# Interface Determinants in a Minibinder against a SnoaL-like Domain

## The site and the starting design

One tryptophan stands out at this site: a broad aromatic side chain in a loop, next to strands that carry both greasy and charged residues. It belongs to a SnoaL-like domain-containing protein from the fungal genus Zymoseptoria, and the binder is a minibinder of 85 residues. Every structure and every outcome described here is computed, not measured, so whether any of these designs binds in reality is unknown.

Target sequence: MSKSKASPPQGKTSKVDEPGTSPPSPDISTEELTAMLIKIGHAGMKALNNRDWNGRDDDQNFHKLLSPEFRVRFWNNPKGLSMAENAKWMREFVLEKYPEHRVEVIQVTPKVFEKEGTAVMYTECDEHNAPPGVVTRVIYEFKWRKEEDGWRCFHMSSMRAFQ

Starting design: MKLLYRLISFLLNGAIDPIADAIGGDKDTIYRLLFSGNPKFQKAIRELEKKLDKLINDDILSESFMDIFEEFAEDVEEILKEAKK

Computed backbone of the complex, before any changes:
Amino acid sequence: MSKSKASPPQGKTSKVDEPGTSPPSPDISTEELTAMLIKIGHAGMKALNNRDWNGRDDDQNFHKLLSPEFRVRFWNNPKGLSMAENAKWMREFVLEKYPEHRVEVIQVTPKVFEKEGTAVMYTECDEHNAPPGVVTRVIYEFKWRKEEDGWRCFHMSSMRAFQ
Amino acid sequence: MKLLYRLISFLLNGAIDPIADAIGGDKDTIYRLLFSGNPKFQKAIRELEKKLDKLINDDILSESFMDIFEEFAEDVEEILKEAKK
Repeated sequence: MSKSKASPPQGKTSKVDEPGTSPPSPDISTEELTAMLIKIGHAGMKALNNRDWNGRDDDQNFHKLLSPEFRVRFWNNPKGLSMAENAKWMREFVLEKYPEHRVEVIQVTPKVFEKEGTAVMYTECDEHNAPPGVVTRVIYEFKWRKEEDGWRCFHMSSMRAFQ
Repeated sequence: MKLLYRLISFLLNGAIDPIADAIGGDKDTIYRLLFSGNPKFQKAIRELEKKLDKLINDDILSESFMDIFEEFAEDVEEILKEAKK
């Protein structure tokens, strides 16, 4: 397990560990959903830092938070990526080349649109050591919607600030 | 309101380099237009701010901050093409 690549957009593709391996209930209050989204944002980056997605059952649980229509979008990629494509890219391009890579969450800012049954979440991060000794600010955008069996993420995009 | 300013600052500090790369433009020329007060550039920045404000405060399900950044990049490209005339 050695990872080392400069970072195109990376999302929170890691599973949400505890307590919520299940999608947040469709009956959840706005206040509870907001708190849960913040926890999910932090947990996802922690799981990435721990490399807790390689062949463990946790990767399967994370997929339960994604809509079947989920796409990862980044600059100059209009079709976007599936979760599997994004995870493969992250593992092979970044983590293998830059084994000291880690993501530090600066702030998670969710906004719930209760009447529409949607939410957006911006996660501001510092990406460290891709390449070694470099810190790059990254902003991720996650969009969630209420589906029949719970809230699911259907969109992730991100952009890196050079230097 | 705090989020809005963080997104604008992030774009202006981080997005200029990828915009320059994508459109083949000179990075120094883009910065010069930004800081010279070029009216079309200032208009593009105001439209960017307006669109980001709407995105983070309204439910616009089909739109992403990436769409807004791409529109801004198109505006910058047009401004650079006109400046070459």

The tryptophan is W75 of the target. In the starting model, the binder's helix 4 reaches it through M66, E70 and A73, and D67 and E70 form salt bridges with the target's R73. F65, at the start of that helix, lies against target residues Y122 and I139. Helix 1 adds L3, L7 and F10, plus R6, which pairs with the target's E124. Between helices 3 and 4, a loop from D59 to S64 runs past the target's T118, E141 and K143.

Each trial makes several changes at once to the parent sequence, the best design so far. The changes are carried forward only if the new design is predicted to be better.

## Helix 1 and the D59 loop

Trial 1 combines I30V and N57K, in helices 2 and 3, with D59P in the loop. The set strongly underperforms the parent sequence in silico, and the parent stays. In the parent, D59 hydrogen-bonds to the target's T118 and touches F113, though it also sits near the like-charged E116. I30 has no steady contact, and N57 only grazes K111 and F113. The new complex is not placed with confidence, so its contacts cannot explain the loss. D59P does remove an acid that bonds to T118, which may contribute.

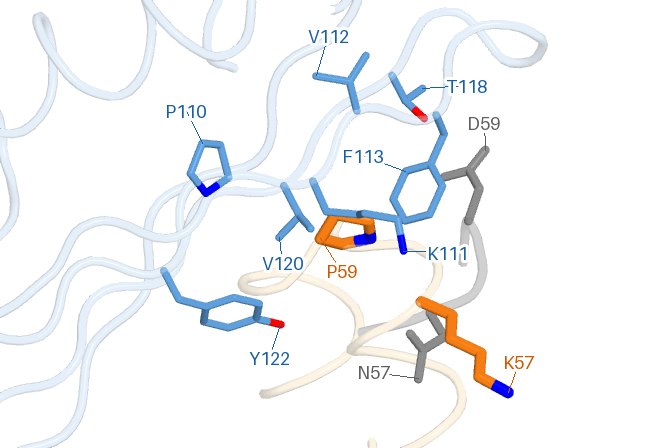
Close-up of D59P and N57K laid onto the earlier design's pose, with the old side chains gray, the new ones orange and target residues, including F113, T118 and V120, blue. Dashes in these pictures mark polar contacts in a single prediction; the discussion ignores those that don't recur across predictions.

Trial 2 makes two changes in helix 1, G14K and A22F. Predicted affinity decreases plainly, and neither change is kept. In the parent sequence, G14 lightly touches the target's R160, A161 and F162, while A22 just reaches W75. The variant has no reliable pose. One plausible factor is that G14K brings a positive charge towards R160, which is also positive.

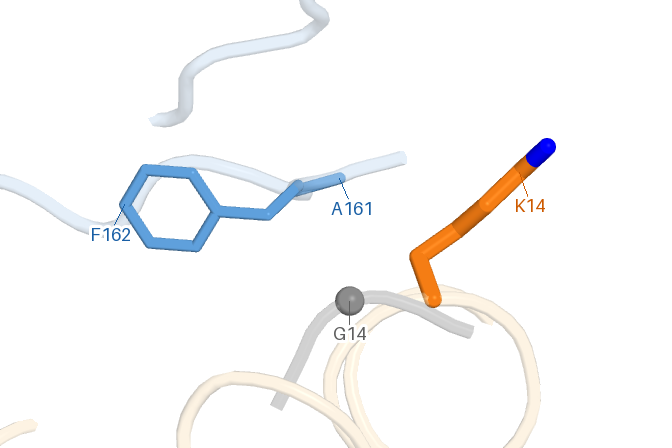
Close-up of G14K in helix 1, with target residues A161 and F162.

Trial 3 changes three helix 1 residues, L3M, R6E and F10V, together with D58N in the loop. The combination is heavily disfavored by the calculation, and the parent sequence stands. There, L3 lies against the target's T109 and Y122, F10 covers a patch from R137 to I139 along with M159, and D58 barely meets F113. R6 hydrogen-bonds to Q107 and T109 and forms a salt bridge with E124. The variant's own contacts cannot be read with confidence, but R6E would set an acid against E124, a likely source of repulsion.

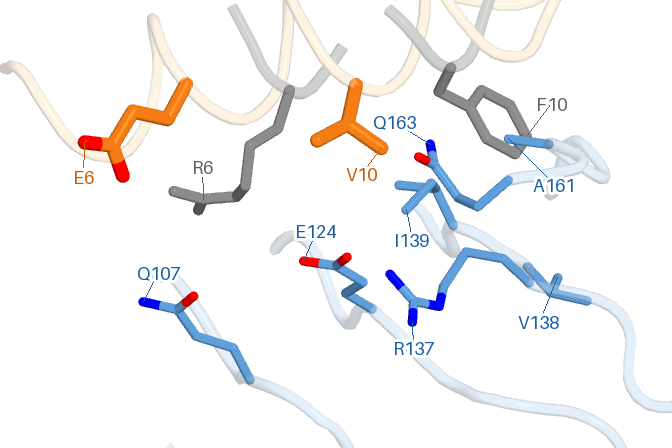
Close-up of F10V and R6E in helix 1, with target residues including Q107, E124, V138 and I139.

Trial 4 pairs L7M in helix 1 with D59E and E63A in the loop. Predicted binding is reduced, so the parent sequence is retained. L7 rests on the target's I139, D59 holds T118, and E63 hydrogen-bonds to K143 through its backbone. No dependable pose emerges for the variant, and the contacts do not show which change matters.

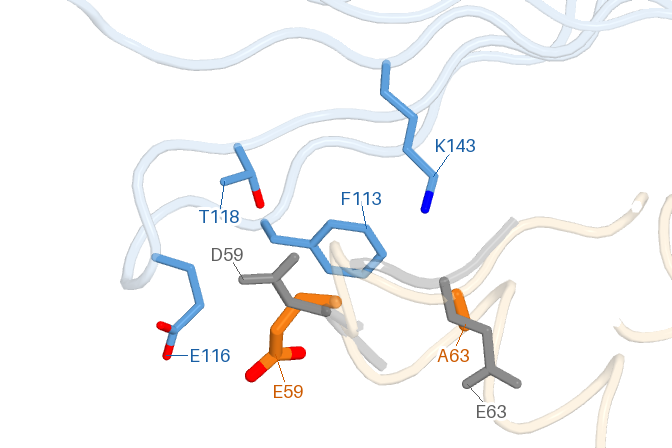
Close-up of D59E and E63A in the loop, with target residues F113, E116, T118 and K143.

## Helix 4 against the strands

Trial 5 introduces glutamine twice, as R6Q in helix 1 and M66Q in helix 4. Together they are predicted to diminish binding by a wide margin, and both are dropped. In the parent sequence, M66 sits among the target's R73, F74, W75 and M159, while R6 pairs with E124. The new pose is uncertain. Glutamine has no charge, so R6Q cannot keep the salt bridge, and this probably counts against the set.

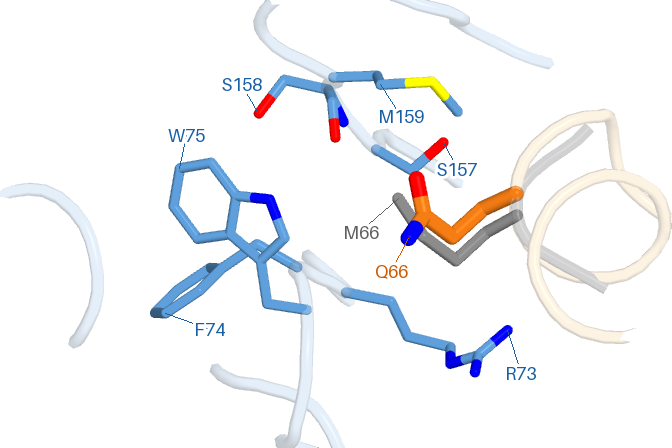
Close-up of M66Q in helix 4, with target residues including R73, F74, W75 and M159.

Trial 6 joins F10V and G14Q in helix 1 to F65Q at the start of helix 4. The trio underperforms the parent sequence in silico and is not adopted. The parent's F65 touches the target's Y122, I139, E141, S157 and S158, and its backbone hydrogen-bonds to E141. In the variant the binder settles in a different pose, where none of the three changed residues keeps a steady target contact. Replacing two aromatic side chains with a smaller and a polar one may weaken the original arrangement.

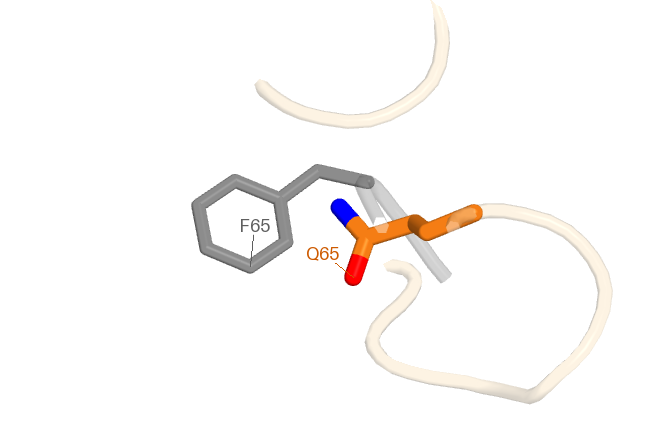
Close-up of F65Q, with the old binder laid onto the new pose; no target residue is close enough to be drawn.

## The loop beside K143

Trial 7 changes G14Q in helix 1 and L61E in the loop. The pair outperforms its parent by a large margin in silico and becomes the new parent sequence. Before the change, L61 lies against the target's T118 and F154. E61 keeps F154, gives up T118, and gains a salt bridge with R145 and a backbone hydrogen bond to K143. Q14 now touches M159, which F65 also reaches, although F10 loses R137 and A161. An acid opposite R145 is a likely part of the gain, but G14Q arrives with it and the two are not separated.

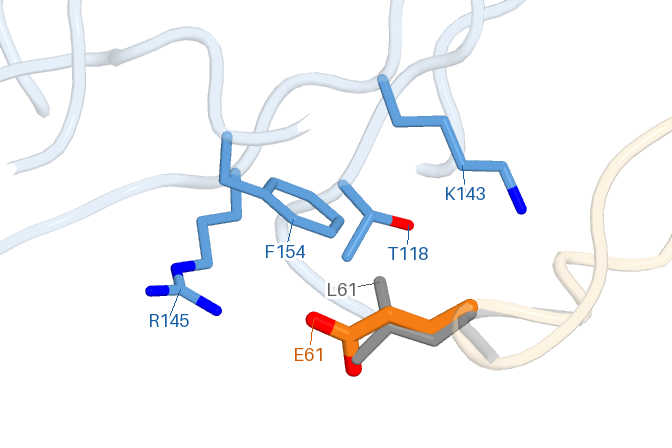
Close-up of L61E in the loop, with target residues T118, K143, R145 and F154.

Trial 8 tests I56L in helix 3 with E63V in the loop. Predicted affinity is essentially unchanged, and the parent sequence remains in place. L56 still lies against the target's Y122, as I56 does, and V63 keeps the backbone hydrogen bond to K143. Elsewhere, L11 gains M159, while L3 loses K111 and F69 loses W75. The level result fits two side chains of similar size at position 56 and a bond at position 63 that is made by the backbone.

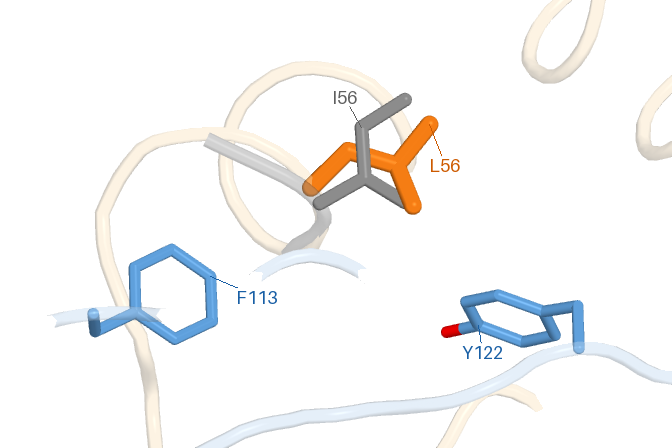
Close-up of I56L in helix 3, with target residues F113 and Y122.

Trial 9 brings together I56L, D59P and F65Q. The calculation strongly disfavors them, and none is carried forward. In the parent sequence these positions meet the target's Y122, T118 and the patch around I139, respectively. The variant's pose is different, and all three residues lose steady contact. Polar F65Q is poorly suited to the greasy part of that patch, which may help to explain the shift.

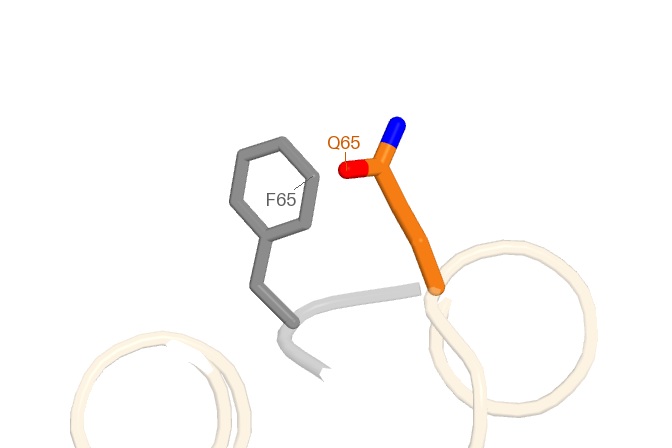
Close-up of F65Q, with the old binder laid onto the new pose; no target residue is close enough to be drawn.

Trial 10 changes R6N in helix 1 and E61D in the loop. Predicted binding falls sharply, leaving the parent sequence as it was. Both positions carry salt bridges there, R6 with the target's E124 and E61 with R145. The variant's pose is not trustworthy enough to show what becomes of them. Asparagine is uncharged, so R6N at least must give up its salt bridge, a probable cost.

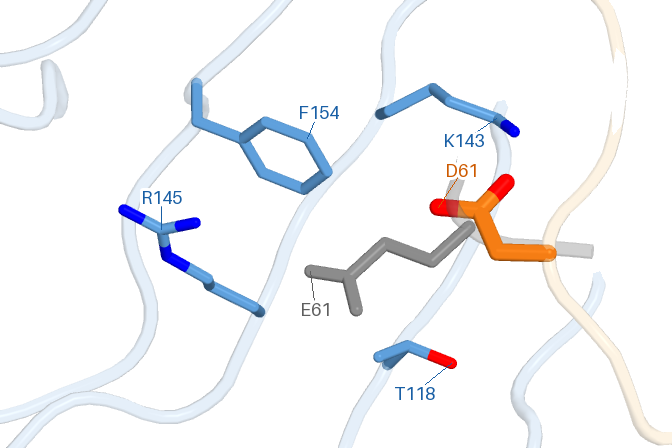
Close-up of E61D laid onto the earlier design's pose, with target residues T118, K143, R145 and F154.

## From S64 into helix 4

Trial 11 combines S64Y at the end of the loop with M66V in helix 4. This pair is far weaker than the parent sequence by prediction, and neither change is retained. S64 hydrogen-bonds to the target's E141 and S157, whereas Y64 instead lies against K143 and H155. V66 keeps S157 and M159 but loses R73, F74, W75 and S158, and E70 loses its salt bridge with R73. The much larger tyrosine may disturb this stretch, though M66V could share the blame.

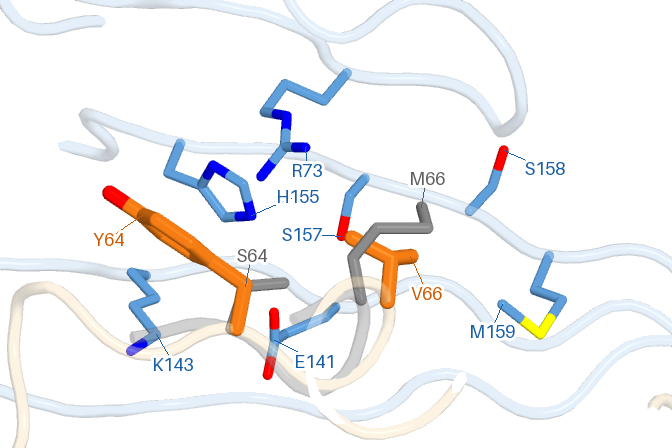
Close-up of M66V and S64Y, with target residues including R73, E141, K143, H155 and S157.

Trial 12 makes two loop changes, D59E and S64D. They greatly diminish predicted binding, so the parent sequence continues. D59 and S64 normally hydrogen-bond to the target, to T118 and to E141 and S157. In the variant the binder is modelled in another pose, and both residues lose steady contact. S64D would place a negative charge near E141, which is also negative, and that may disfavor the original pose.

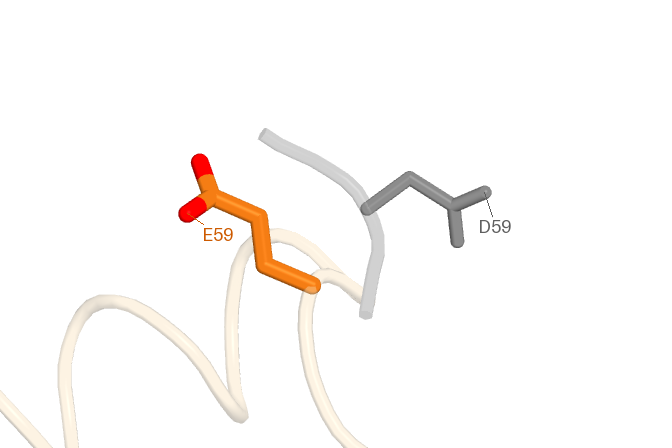
Close-up of D59E, with the old binder laid onto the new pose; no target residue is close enough to be drawn.

Trial 13 sets E63Q in the loop beside D67E and F69Y in helix 4. The trio falls far short of the parent sequence in silico and is set aside. There, D67 forms a salt bridge with the target's R73, F69 lies against W75 and M159, and E63 bonds to K143 through its backbone. These are conservative changes, and with no confident placement for the variant, the contacts leave the size of the loss unexplained.

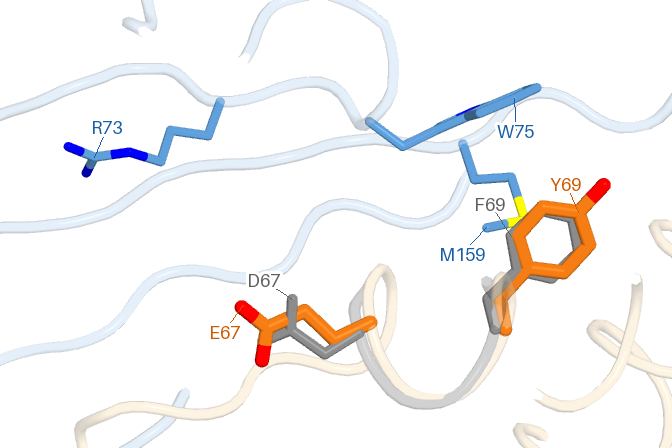
Close-up of F69Y and D67E in helix 4, with target residues R73, W75 and M159.

## The surroundings of W75

Trial 14 makes four changes: Y5E and P18E in helix 1, N57K in helix 3 and A73L in helix 4. Predicted affinity increases, and all four enter the parent sequence. P18 and A73 have no steady contact beforehand. Afterwards, E18 hydrogen-bonds to the target's W75 and lies against it, and L73 also covers W75. Residue 5 stays without steady contact, and residue 57 still only grazes F113. The added contact with a large aromatic surface probably helps, although the share of each change is unknown.

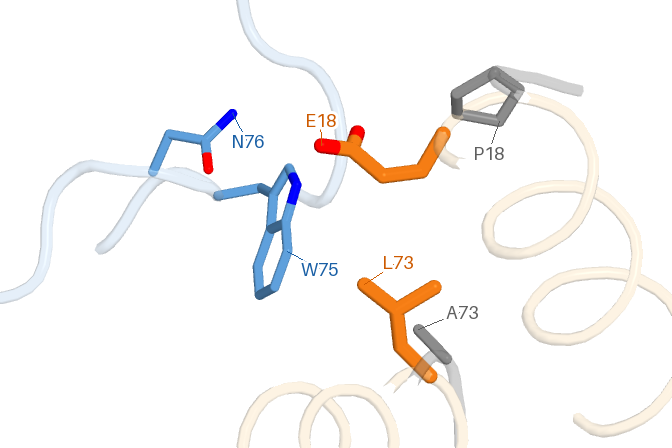
Close-up of P18E and A73L, with target residues W75 and N76.

Trial 15 tries I56L in helix 3, D58Y in the loop and F65Q in helix 4. It is predicted to reduce binding severely, and the parent sequence is kept. I56 and F65 both touch the target's Y122 in the parent, while D58 scarcely meets F113. In the variant the binder takes up a different pose and all three contacts vanish. As in the earlier sets containing F65Q, the loss of an aromatic side chain is a reasonable suspect.

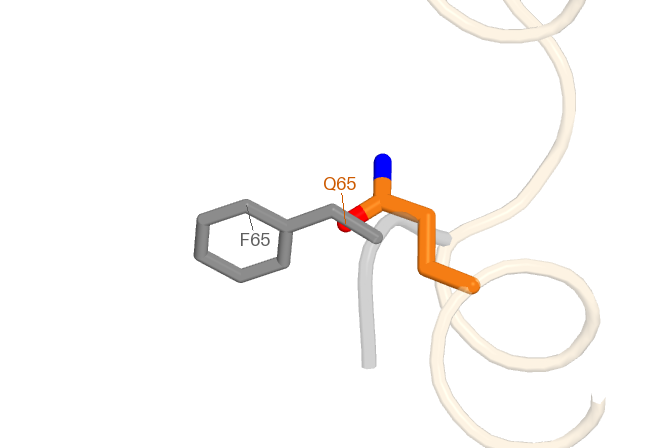
Close-up of F65Q, with the old binder laid onto the new pose; no target residue is close enough to be drawn.

Trial 16 unites N13S in helix 1, D59P in the loop and M66V in helix 4. The set is favored by the calculation over its parent and becomes the parent sequence. P59 gives up the hydrogen bond to the target's T118 and the contact with F113, but still touches T118, gains V120 and K143, and bonds to K143 through its backbone. V66 loses only F74 from the contacts of M66. S64 loses its hydrogen bonds to E141 and S157, while residue 13 has no steady contact in either design. The new contacts at P59 may outweigh these losses, but no single change can be credited.

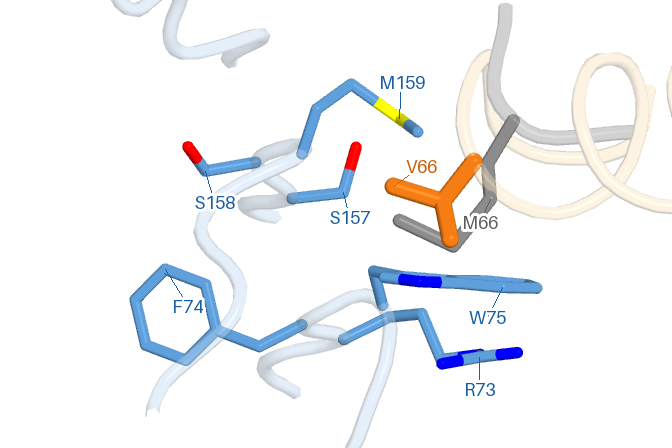
Close-up of M66V in helix 4, with target residues including R73, F74, W75 and M159.

## The F65 patch and the R73 corner

Trial 17 shortens three side chains or removes their charge: L11V in helix 1, with F65T and D67N in helix 4. Predicted binding is reduced by a large amount, and the parent sequence holds. L11 touches the target's M159, F65 spans Y122, I139 and M159 among others, and D67 pairs with R73. The variant's pose is uncertain. D67N removes the charge needed for that salt bridge, one likely contributor among three.

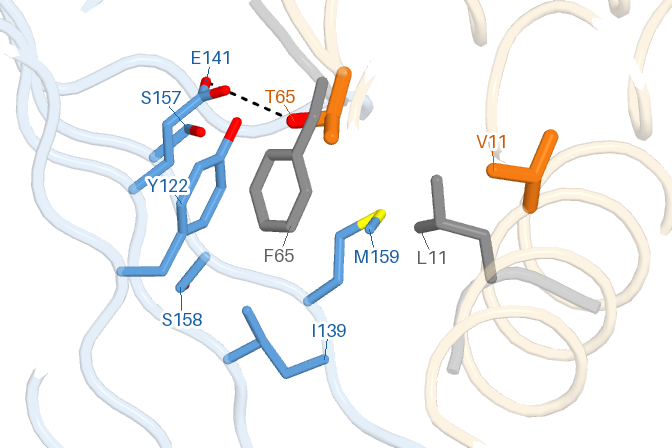
Close-up of F65T and L11V, with target residues including Y122, I139, E141 and M159.

Trial 18 changes F10V in helix 1 and E70K in helix 4. The pair badly underperforms the parent sequence in silico and is rejected. V10 keeps the target's R137, V138 and I139 but loses M159. E70 has a salt bridge with R73 and a contact with W75, of which K70 retains only a faint touch on W75. Lysine shares the positive charge of R73, so E70K probably accounts for part of the loss.

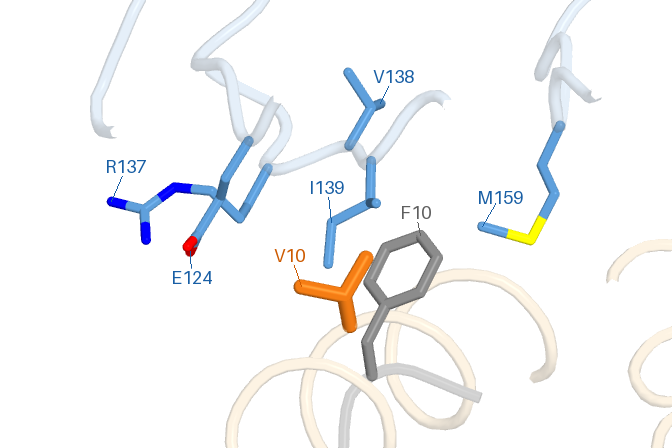
Close-up of F10V in helix 1, with target residues including E124, R137, I139 and M159.

The best design overall is therefore the one from trial 16, which is predicted to be far better than the starting design and has a confident modelled interface.

Final design: MKLLERLISFLLSQAIDEIADAIGGDKDTIYRLLFSGNPKFQKAIRELEKKLDKLIKDPIESESFVDIFEEFLEDVEEILKEAKK

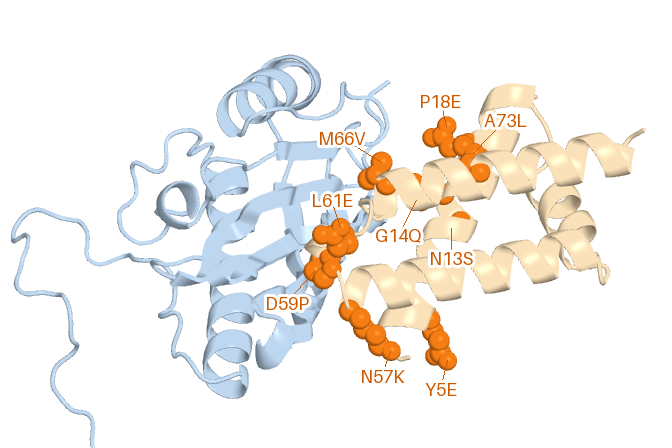
The whole final complex, with the target in pale blue, the binder in pale orange and the side chains that differ from the start shown as orange spheres.

## What this target wants from a binder

The predictions favor an aromatic side chain at position 65, against the target's Y122, I139 and M159. Glutamine or threonine there appears only in losing sets. Phenylalanine at position 10 looks similarly useful, since every set with valine loses. Neither position is ever changed alone, so both lessons keep some doubt.

Charge should complement the target. Arginine at position 6 suits E124, and glutamate, glutamine and asparagine all appear in strongly disfavored sets. Acids at positions 67 and 70 suit R73. At position 67, even glutamate arrives with a loss, so aspartate is the safer choice. Glutamate at position 61 faces R145 and enters with the largest gain, shared with G14Q.

W75 appears to reward added contact, here from E18 and L73. Position 66 favors a greasy side chain: valine works in one set and fails in another, while glutamine fails in its only test. At position 56, isoleucine and leucine seem interchangeable when F65 is kept.

The loop depends on context. Proline at position 59 fails in two sets and succeeds in a third, and glutamate fails in both of its sets. Tyrosine and aspartate at position 64 are best avoided. Above all, the predictions advise against placing like charges opposite E124 or R73, and against polar replacements for F65.